Q: The target is the ribosomal protein eL8/eL30/eS12/Gadd45 domain-containing protein from Halolactibacillus alkaliphilus, with this sequence: MSNEQKILNLVGLATRARCAVFGEDQILKTIRNKEAKLVLLASDIGANTGKTLTDKSIYYGIPCRTFVEEAQLSQAVGKSRRVAVAITDAGFAKKMLSLLD

The starting nanobody, numbered sequentially rather than by an antibody scheme, is: QVQLVETGGGLVQAGGSLRLSCAASGSTSSVAAMGWFRQAPGKEREFVATIRRSDGSTYYADSVKGRFTISRDNGKNMVYLQMHSLKPEDTAIYYCAAIAYDSRRYYSTEFYWGQGTQVTVSS

Folding the sequences together gives this model.
């Protein structure tokens, strides 16, 4: 199993465990209140949203990574049009980072 | 790459003050912010403060607001953490961090870490 597929499975698990937050405004909120432990972005995310989320992750000291395209991310969580996710659980975030790096 | 060296740690009584310094060297052009994190024994590393390279804007963890001040020098290669009203719960290894855009991967961040400096606050 590829690292990308392992990460997608973990995102699915995190979503079911209510440790994943979607939507730019909701993700920004978790960044500002430091609930976000990792921000994951689809590789085809729009430039404005991508820049906004990356900049805020930097200033609040939160790791940020791109990996798969929107279609794969959306499929992993059983939704459509998901270009970004904030992982709010440290354990999930740590596992995902170890696979991304 | 970026190299970070922290100084200024030590033993201090509760209510006291301490100033940490961090010198950055190497390839710093992609660094967007510098900051401080800390790790107490048996706990995860936690955010303390950052300062934005471009305009000097600062962000603090709620637990240190009003007591700690992050600042930088004119060259933006030195960052400081002034700590006042120290409490025993501030006891930790304090790590300087440089937070950079990854120049080869859009919308990704890289963290660079110093080796840490111990701060011990006695009651």
């Amino acid at each position: 199993m590829s690292n990308e597929q392992k990460i997608l499975n973990l995102v699915g698990l995190a979503t079911r465990a209510r440790c994943a937050v979607f939507g730019e405004d909701q993700i920004l909120k978790t960044i500002r209140n430091k609930e976000a432990k990792l921000v994951l972005l689809a590789s085809d995310i729009g430039a404005n949203t991508g820049k906004t989320l990356t900049d805020k992750s930097i200033y609040y000291g939160i790791p940020c990574r791109t990996f798969v395209e929107e279609a794969q991310l959306s499929q992993a969580v059983g939704k459509s049009r998901r270009v970004a996710v904030a992982i709010t659980d440290a354990g999930f975030a740590k596992k995902m980072l170890s696979l991304l790096d | 790459q970026v190299q970070l060296v922290e100084t200024g740690g030590g033993l201090v009584q509760a209510g006291g003050s301490l100033r940490l310094s961090c010198a950055a060297s190497g390839s710093t052009s992609s660094v967007a912010a510098m900051g401080w994190f800390r790790q107490a024994p048996g706990k995860e590393r936690e955010f303390v403060a950052t300062i934005r390279r471009s305009d000097g804007s600062t962000y603090y963890a709620d637990s240190v607001k009003g007591r700690f001040t992050i600042s930088r020098d004119n060259g933006k290669n030195m960052v400081y953490l002034q700590m006042h009203s120290l409490k025993p719960e501030d006891t930790a290894i304090y790590y300087c961090a440089a937070i950079a855009y990854d120049s080869r991967r859009y919308y990704s961040t890289e963290f660079y870490w110093g080796q840490g400096t111990q701060v011990t606050v006695s009651s």

A: All structures and effects on binding here are computer predictions, not measurements.

Q: What does A33I, in the binder's CDR1, do in the first round?

A: Predicted affinity falls sharply. A33 only grazes target I58 and Y59, and with isoleucine there the model finds no reliable placement for the binder. A branched side chain may need more room than this spot offers.

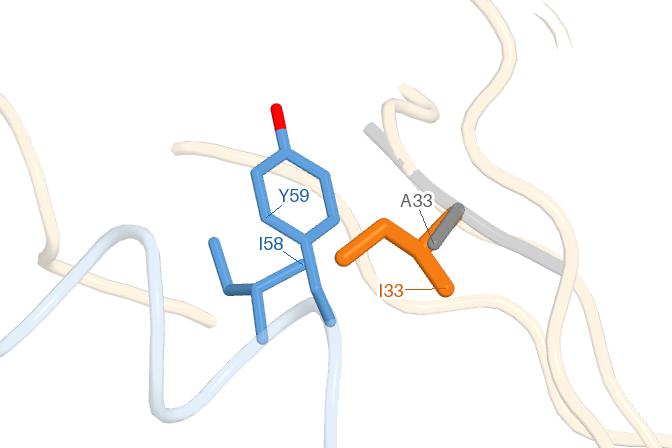
A33I laid onto the parent's pose near target I58 and Y59, with the old side chain gray, the new one orange and target residues blue. Only one of the repeated predictions is pictured each time, with dashes for its possible hydrogen bonds; only those that persist from model to model count as bonds in the text.

Q: What about I99G+T109V, both in CDR3?

A: The binder is far less likely to bind, by the model, and has no convincing pose. I99 rests against target I58, while T109 touches target I58 and C64 and hydrogen-bonds with the backbone of C64. Glycine removes a hydrophobic side chain and valine removes a hydroxyl, so either replacement could be responsible.

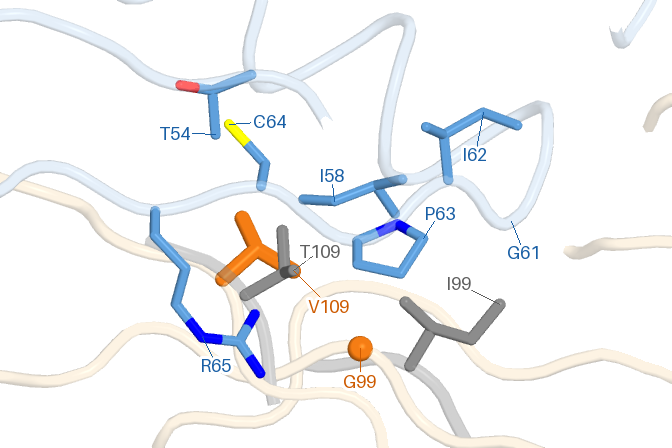
I99G+T109V, with target residues including I58, C64 and R65.

Q: How does Y59V in the binder's CDR2 fare?

A: Predicted affinity rises. The binder's tyrosine lies against target Y60, whereas valine reaches both target Y59 and Y60. A compact hydrophobic group seems to fit beside those two rings better than a third ring does. Y59V enters the parent sequence.

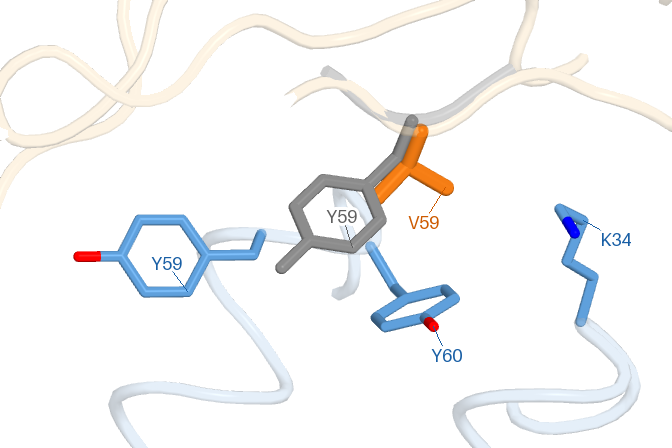
Y59V beside target K34, Y59 and Y60.

Q: What happens with Y101D+Y107R in CDR3?

A: Predicted affinity drops steeply, and no dependable pose remains. In the parent sequence, Y101 covers target T54 and I58 and hydrogen-bonds to D55, while Y107 lies across target I45, A47, G50 and K51. Both rings give way to charges, which could put aspartate near target D55 and arginine near target K51. Repulsion and lost packing are both plausible, but the replacements are not tested separately.

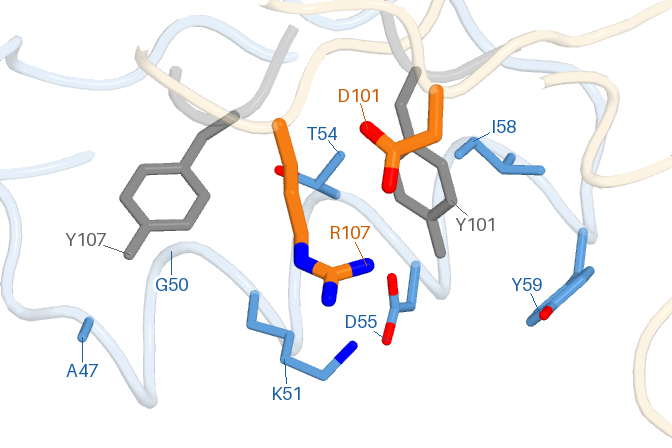
Y101D+Y107R laid onto the parent's pose, with target residues including K51, T54, D55 and I58.

Q: And S108G, in the same loop?

A: By the model, this version is more likely to bind. Serine hydrogen-bonds to the backbone of target T66, whereas glycine uses its own backbone to bond with target T54. Binder E44 gains a salt bridge to target K94, although binder R105 loses one to target D101 and binder Y106 loses its backbone bond to target T66. Glycine's small size and flexibility may let the loop settle differently. S108G joins Y59V in the parent sequence.

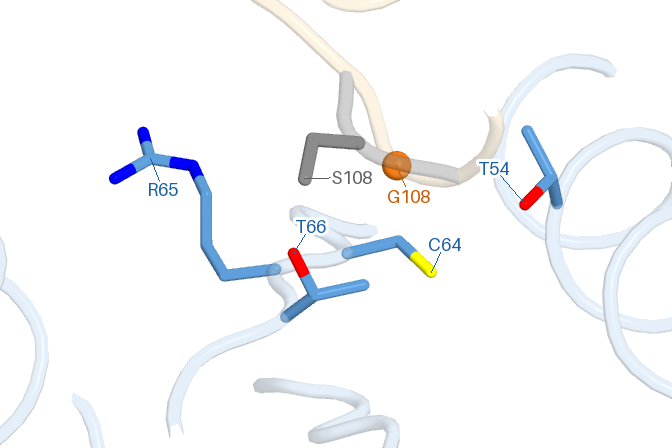
S108G among target T54, C64, R65 and T66.

Q: What does V59W do in CDR2?

A: It brings a large fall in predicted affinity. Tryptophan touches target Y59 and Y60 just as valine does, so the contacts alone do not explain the result. Its bulk may be awkward here, which would agree with valine outperforming tyrosine.

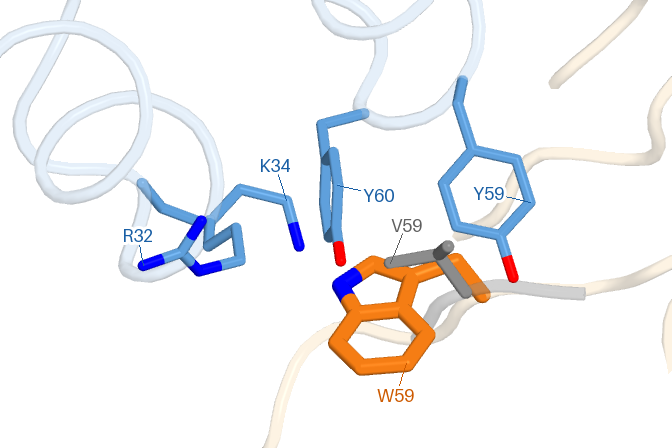
V59W near target R32, K34, Y59 and Y60.

Q: How do the neighboring replacements Y107S+G108T turn out?

A: Binding becomes much less likely, by the model, which cannot settle on a pose. Serine is too short to replace the Y107 ring across target I45, A47, G50 and K51. Threonine adds a branched side chain where glycine's backbone bonds to target T54. The harm could come from either or both.

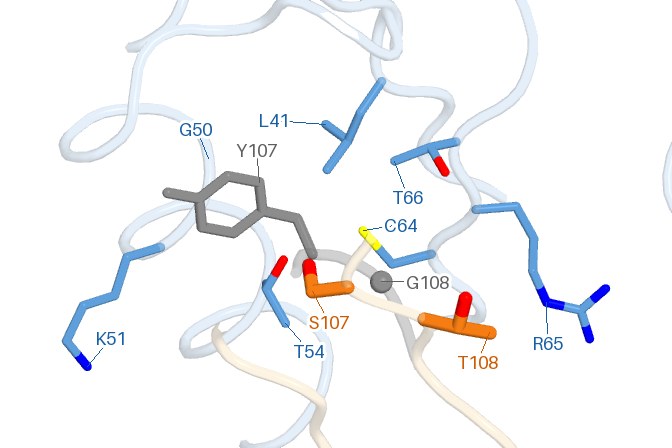
Y107S+G108T laid onto the parent's pose, with target residues including G50, K51, T54 and R65.

Q: What comes of Y101F in CDR3?

A: Predicted affinity falls a long way. Phenylalanine keeps the packing on target T54 and I58 but lacks the hydroxyl that bonds to target D55. In this parent sequence, the likely cost is leaving that aspartate beside a nonpolar ring without its polar partner.

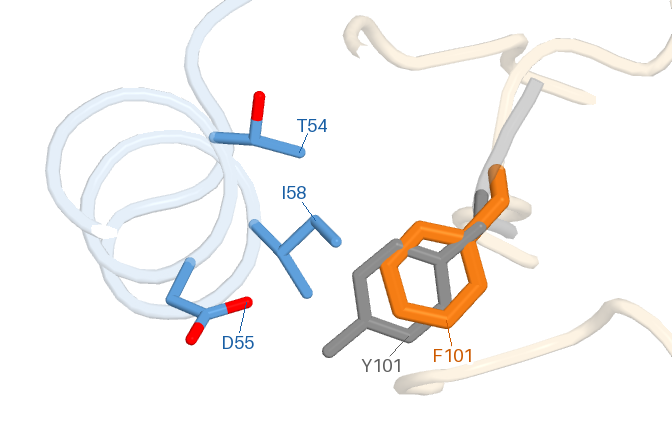
Y101F next to target T54, D55 and I58.

Q: What is the effect of T50I in CDR2?

A: Predicted affinity stays about level. Threonine's hydrogen bond to the backbone of target Y59 gives way to glancing contacts with target I58, Y59 and G61. Binder F37 also loses its contact with target G61, binder I99 its contact with target I58, and binder E44 its salt bridge to target K94. Why these losses cost so little is unclear. The parent sequence keeps T50.

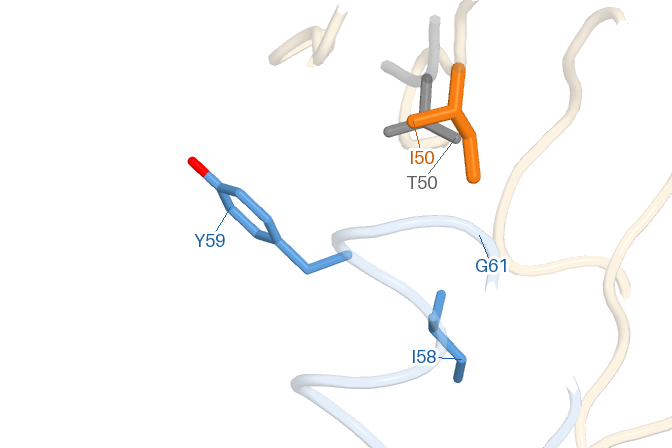
T50I near target I58, Y59 and G61.

Q: And T109L in CDR3?

A: The model makes this binder far less likely to bind. Leucine keeps the backbone-to-backbone bond with target C64 and extends its packing to target T54 and S57, but it cannot make threonine's side-chain bond to the C64 backbone. Binder I99 also comes away from target I58, and binder Y101 loses its bond to target D55. The site appears to suit a small hydroxyl-bearing residue, with extra bulk perhaps displacing the rest of the loop.

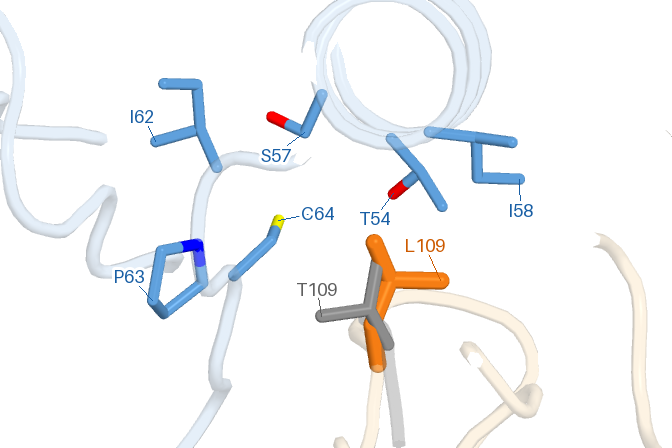
T109L, with target residues including T54, S57, I58 and C64.

Q: How does A32M+V59W, spanning CDR1 and CDR2, compare with the parent sequence?

A: Predicted affinity falls, though less than with V59W alone. Methionine rests on target I58 as alanine does, and tryptophan adds a hydrogen bond to target Y60. Binder A33, Y101 and T109 gain contacts with target Y59, K51 and S57, respectively, while the salt bridge from binder E44 to target K94 disappears. A32M seems to soften the cost of tryptophan, but the added contacts do not amount to an improvement.

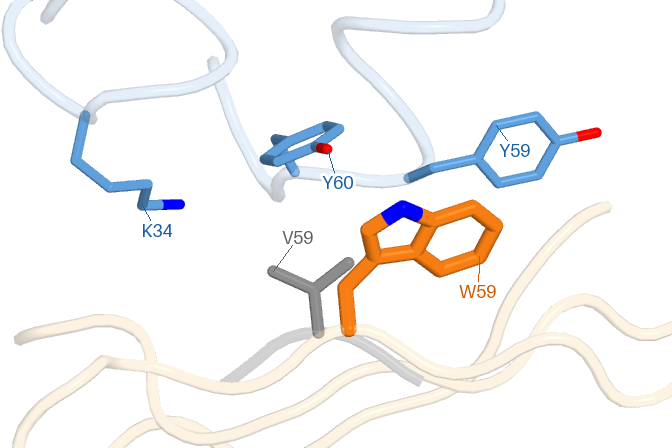
The V59W replacement of this pair, near target K34, Y59 and Y60.

Q: What does G108V do in CDR3?

A: Predicted affinity goes down sharply. Valine leans on target R65, and glycine's backbone bond to target T54 is gone. Next door, binder Y107 trades contact with target A47 for L41. Together with the serine and threonine variants, this suggests that a side chain at 108 hinders the loop's preferred fit.

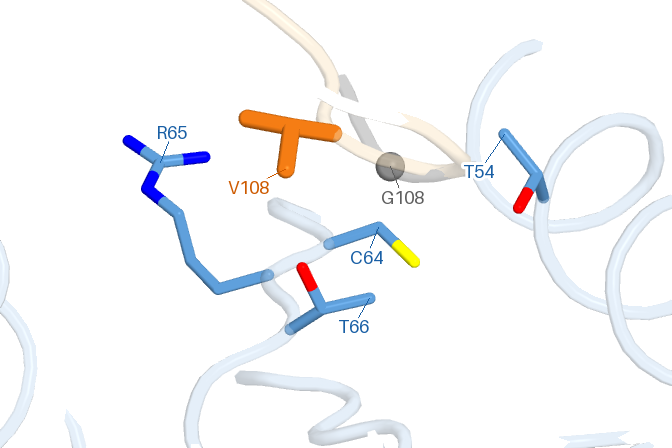
G108V among target T54, C64, R65 and T66.

Q: What about V59M in CDR2 together with F111V in CDR3?

A: The result is much less likely to bind, by the model, and its placement is uncertain. F111 spreads over target G61, I62 and P63, a stretch that valine would cover poorly. Methionine puts a longer, more flexible chain beside target Y59 and Y60. This round cannot separate their effects.

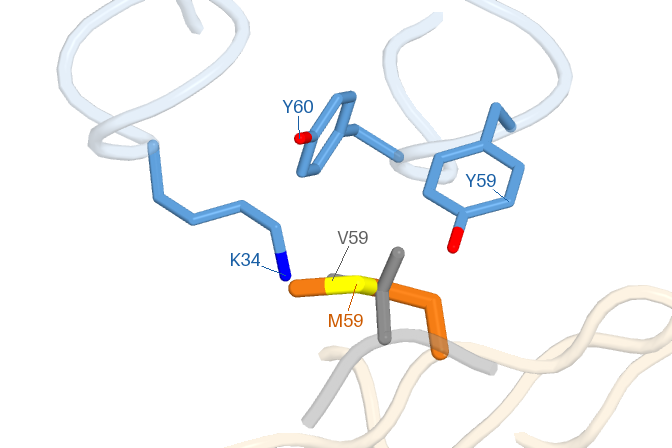
The V59M replacement of this pair, near target K34, Y59 and Y60.

Q: How does A32K+Y101P fare, in CDR1 and CDR3?

A: Predicted affinity rises. Lysine keeps alanine's contact with target I58 and forms a salt bridge to target D55, despite lying near the positive target K51. Proline still touches target I58 but gives up tyrosine's contacts with T54 and D55. Binder T109 gains packing on target S57 and a bond to the backbone of target I62.

Lysine may take over as the partner for target D55, which would explain why losing the hydroxyl is tolerated here but not in Y101F. Neither replacement is tested alone, and both enter the parent sequence.

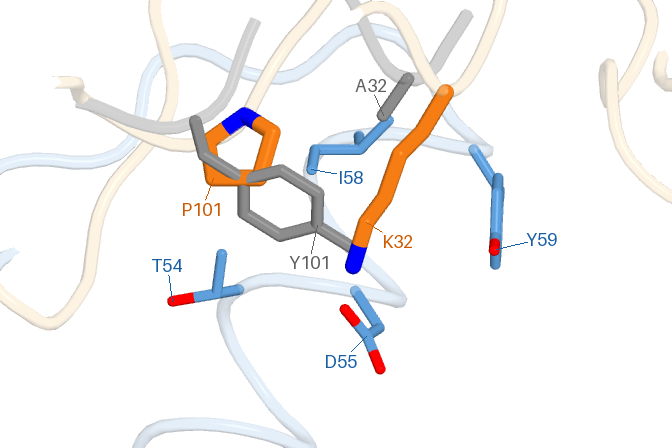
A32K+Y101P beside target T54, D55, I58 and Y59.

Q: What happens with A100Q+Y106P in CDR3?

A: The binder is more likely to bind, according to the model. Position 100 only brushes target I58 before and after, and neither residue at 106 has a lasting target contact. Binder F47 loses its contact with target K34, and binder Y107 its bond to the backbone of target A47. The contacts do not explain the gain, though proline might steady the loop. Both replacements are kept.

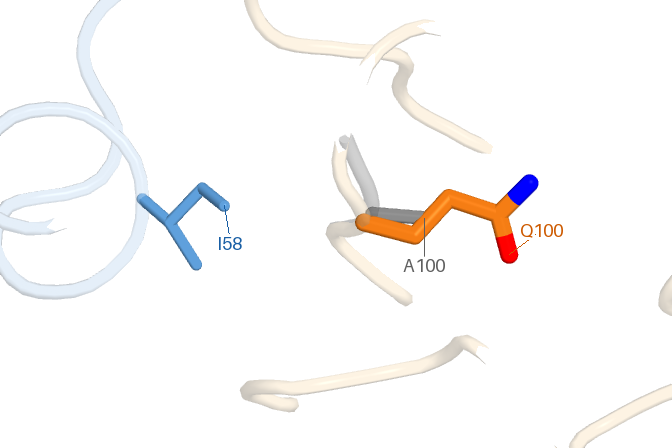
The A100Q replacement of this pair, near target I58.

Q: And T109D+F111I, also in CDR3?

A: Predicted affinity falls heavily, with no credible pose. T109 nestles against target S57, I58 and C64 and hydrogen-bonds to the backbone of I62 and C64. Aspartate would bring a charge into that snug site and cannot donate threonine's hydroxyl bond. Isoleucine removes the flat ring lying over target G61, I62 and P63. Either loss could be decisive.

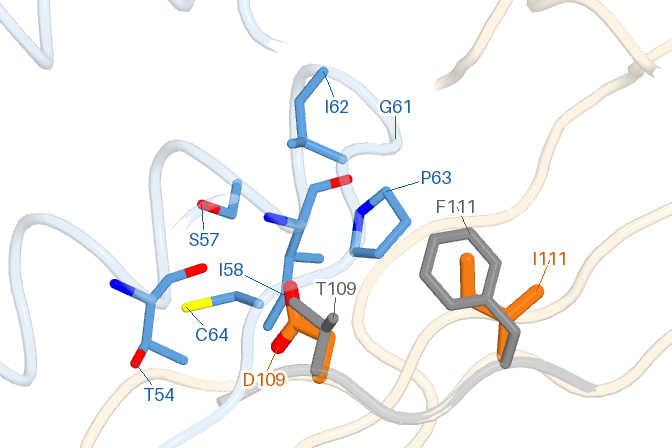
T109D+F111I laid onto the parent's pose, with target residues including I58, I62, P63 and C64.

Q: Which design is best overall?

A: It carries A32K+Y59V+A100Q+Y101P+Y106P+S108G. It has a confidently modelled interface and a predicted affinity far above that of the starting nanobody. Its sequence is: QVQLVETGGGLVQAGGSLRLSCAASGSTSSVKAMGWFRQAPGKEREFVATIRRSDGSTVYADSVKGRFTISRDNGKNMVYLQMHSLKPEDTAIYYCAAIQPDSRRPYGTEFYWGQGTQVTVSS

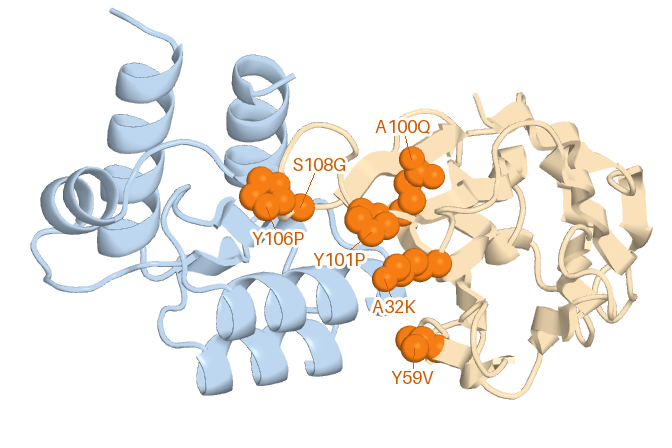
The final complex, with the target pale blue, the binder pale orange and side chains that differ from the start shown as orange spheres.

Q: What does this target want from a binder?

A: The predictions favor a CDR3 that fits closely against the target's helix around T54 and I58 and the strand around C64. Binder T109 supplies a small side chain and hydrogen bonds to the target's backbone, and glycine at 108 lets the loop's backbone reach target T54. On either side, Y107 covers target I45, A47, G50 and K51, and F111 covers target G61 to P63. Both rings look worth keeping, although each is only replaced alongside another residue.

Target I58 gathers nonpolar contacts from binder I99, P101 and the stem of K32. A polar partner near target D55 seems useful, though the K32 salt bridge does not persist in the final model. Beside target Y60, compact valine is favored at binder position 59, while position 50 accepts threonine or isoleucine. At the edges, binder E44 and D62 pair with target K94 and K34. Q100 with P106 is favored despite little direct contact.

The predictions argue against isoleucine at binder position 33, tryptophan at 59, phenylalanine at 101 with no other partner for target D55, a side chain at 108, and a bulky residue lacking a hydroxyl at 109.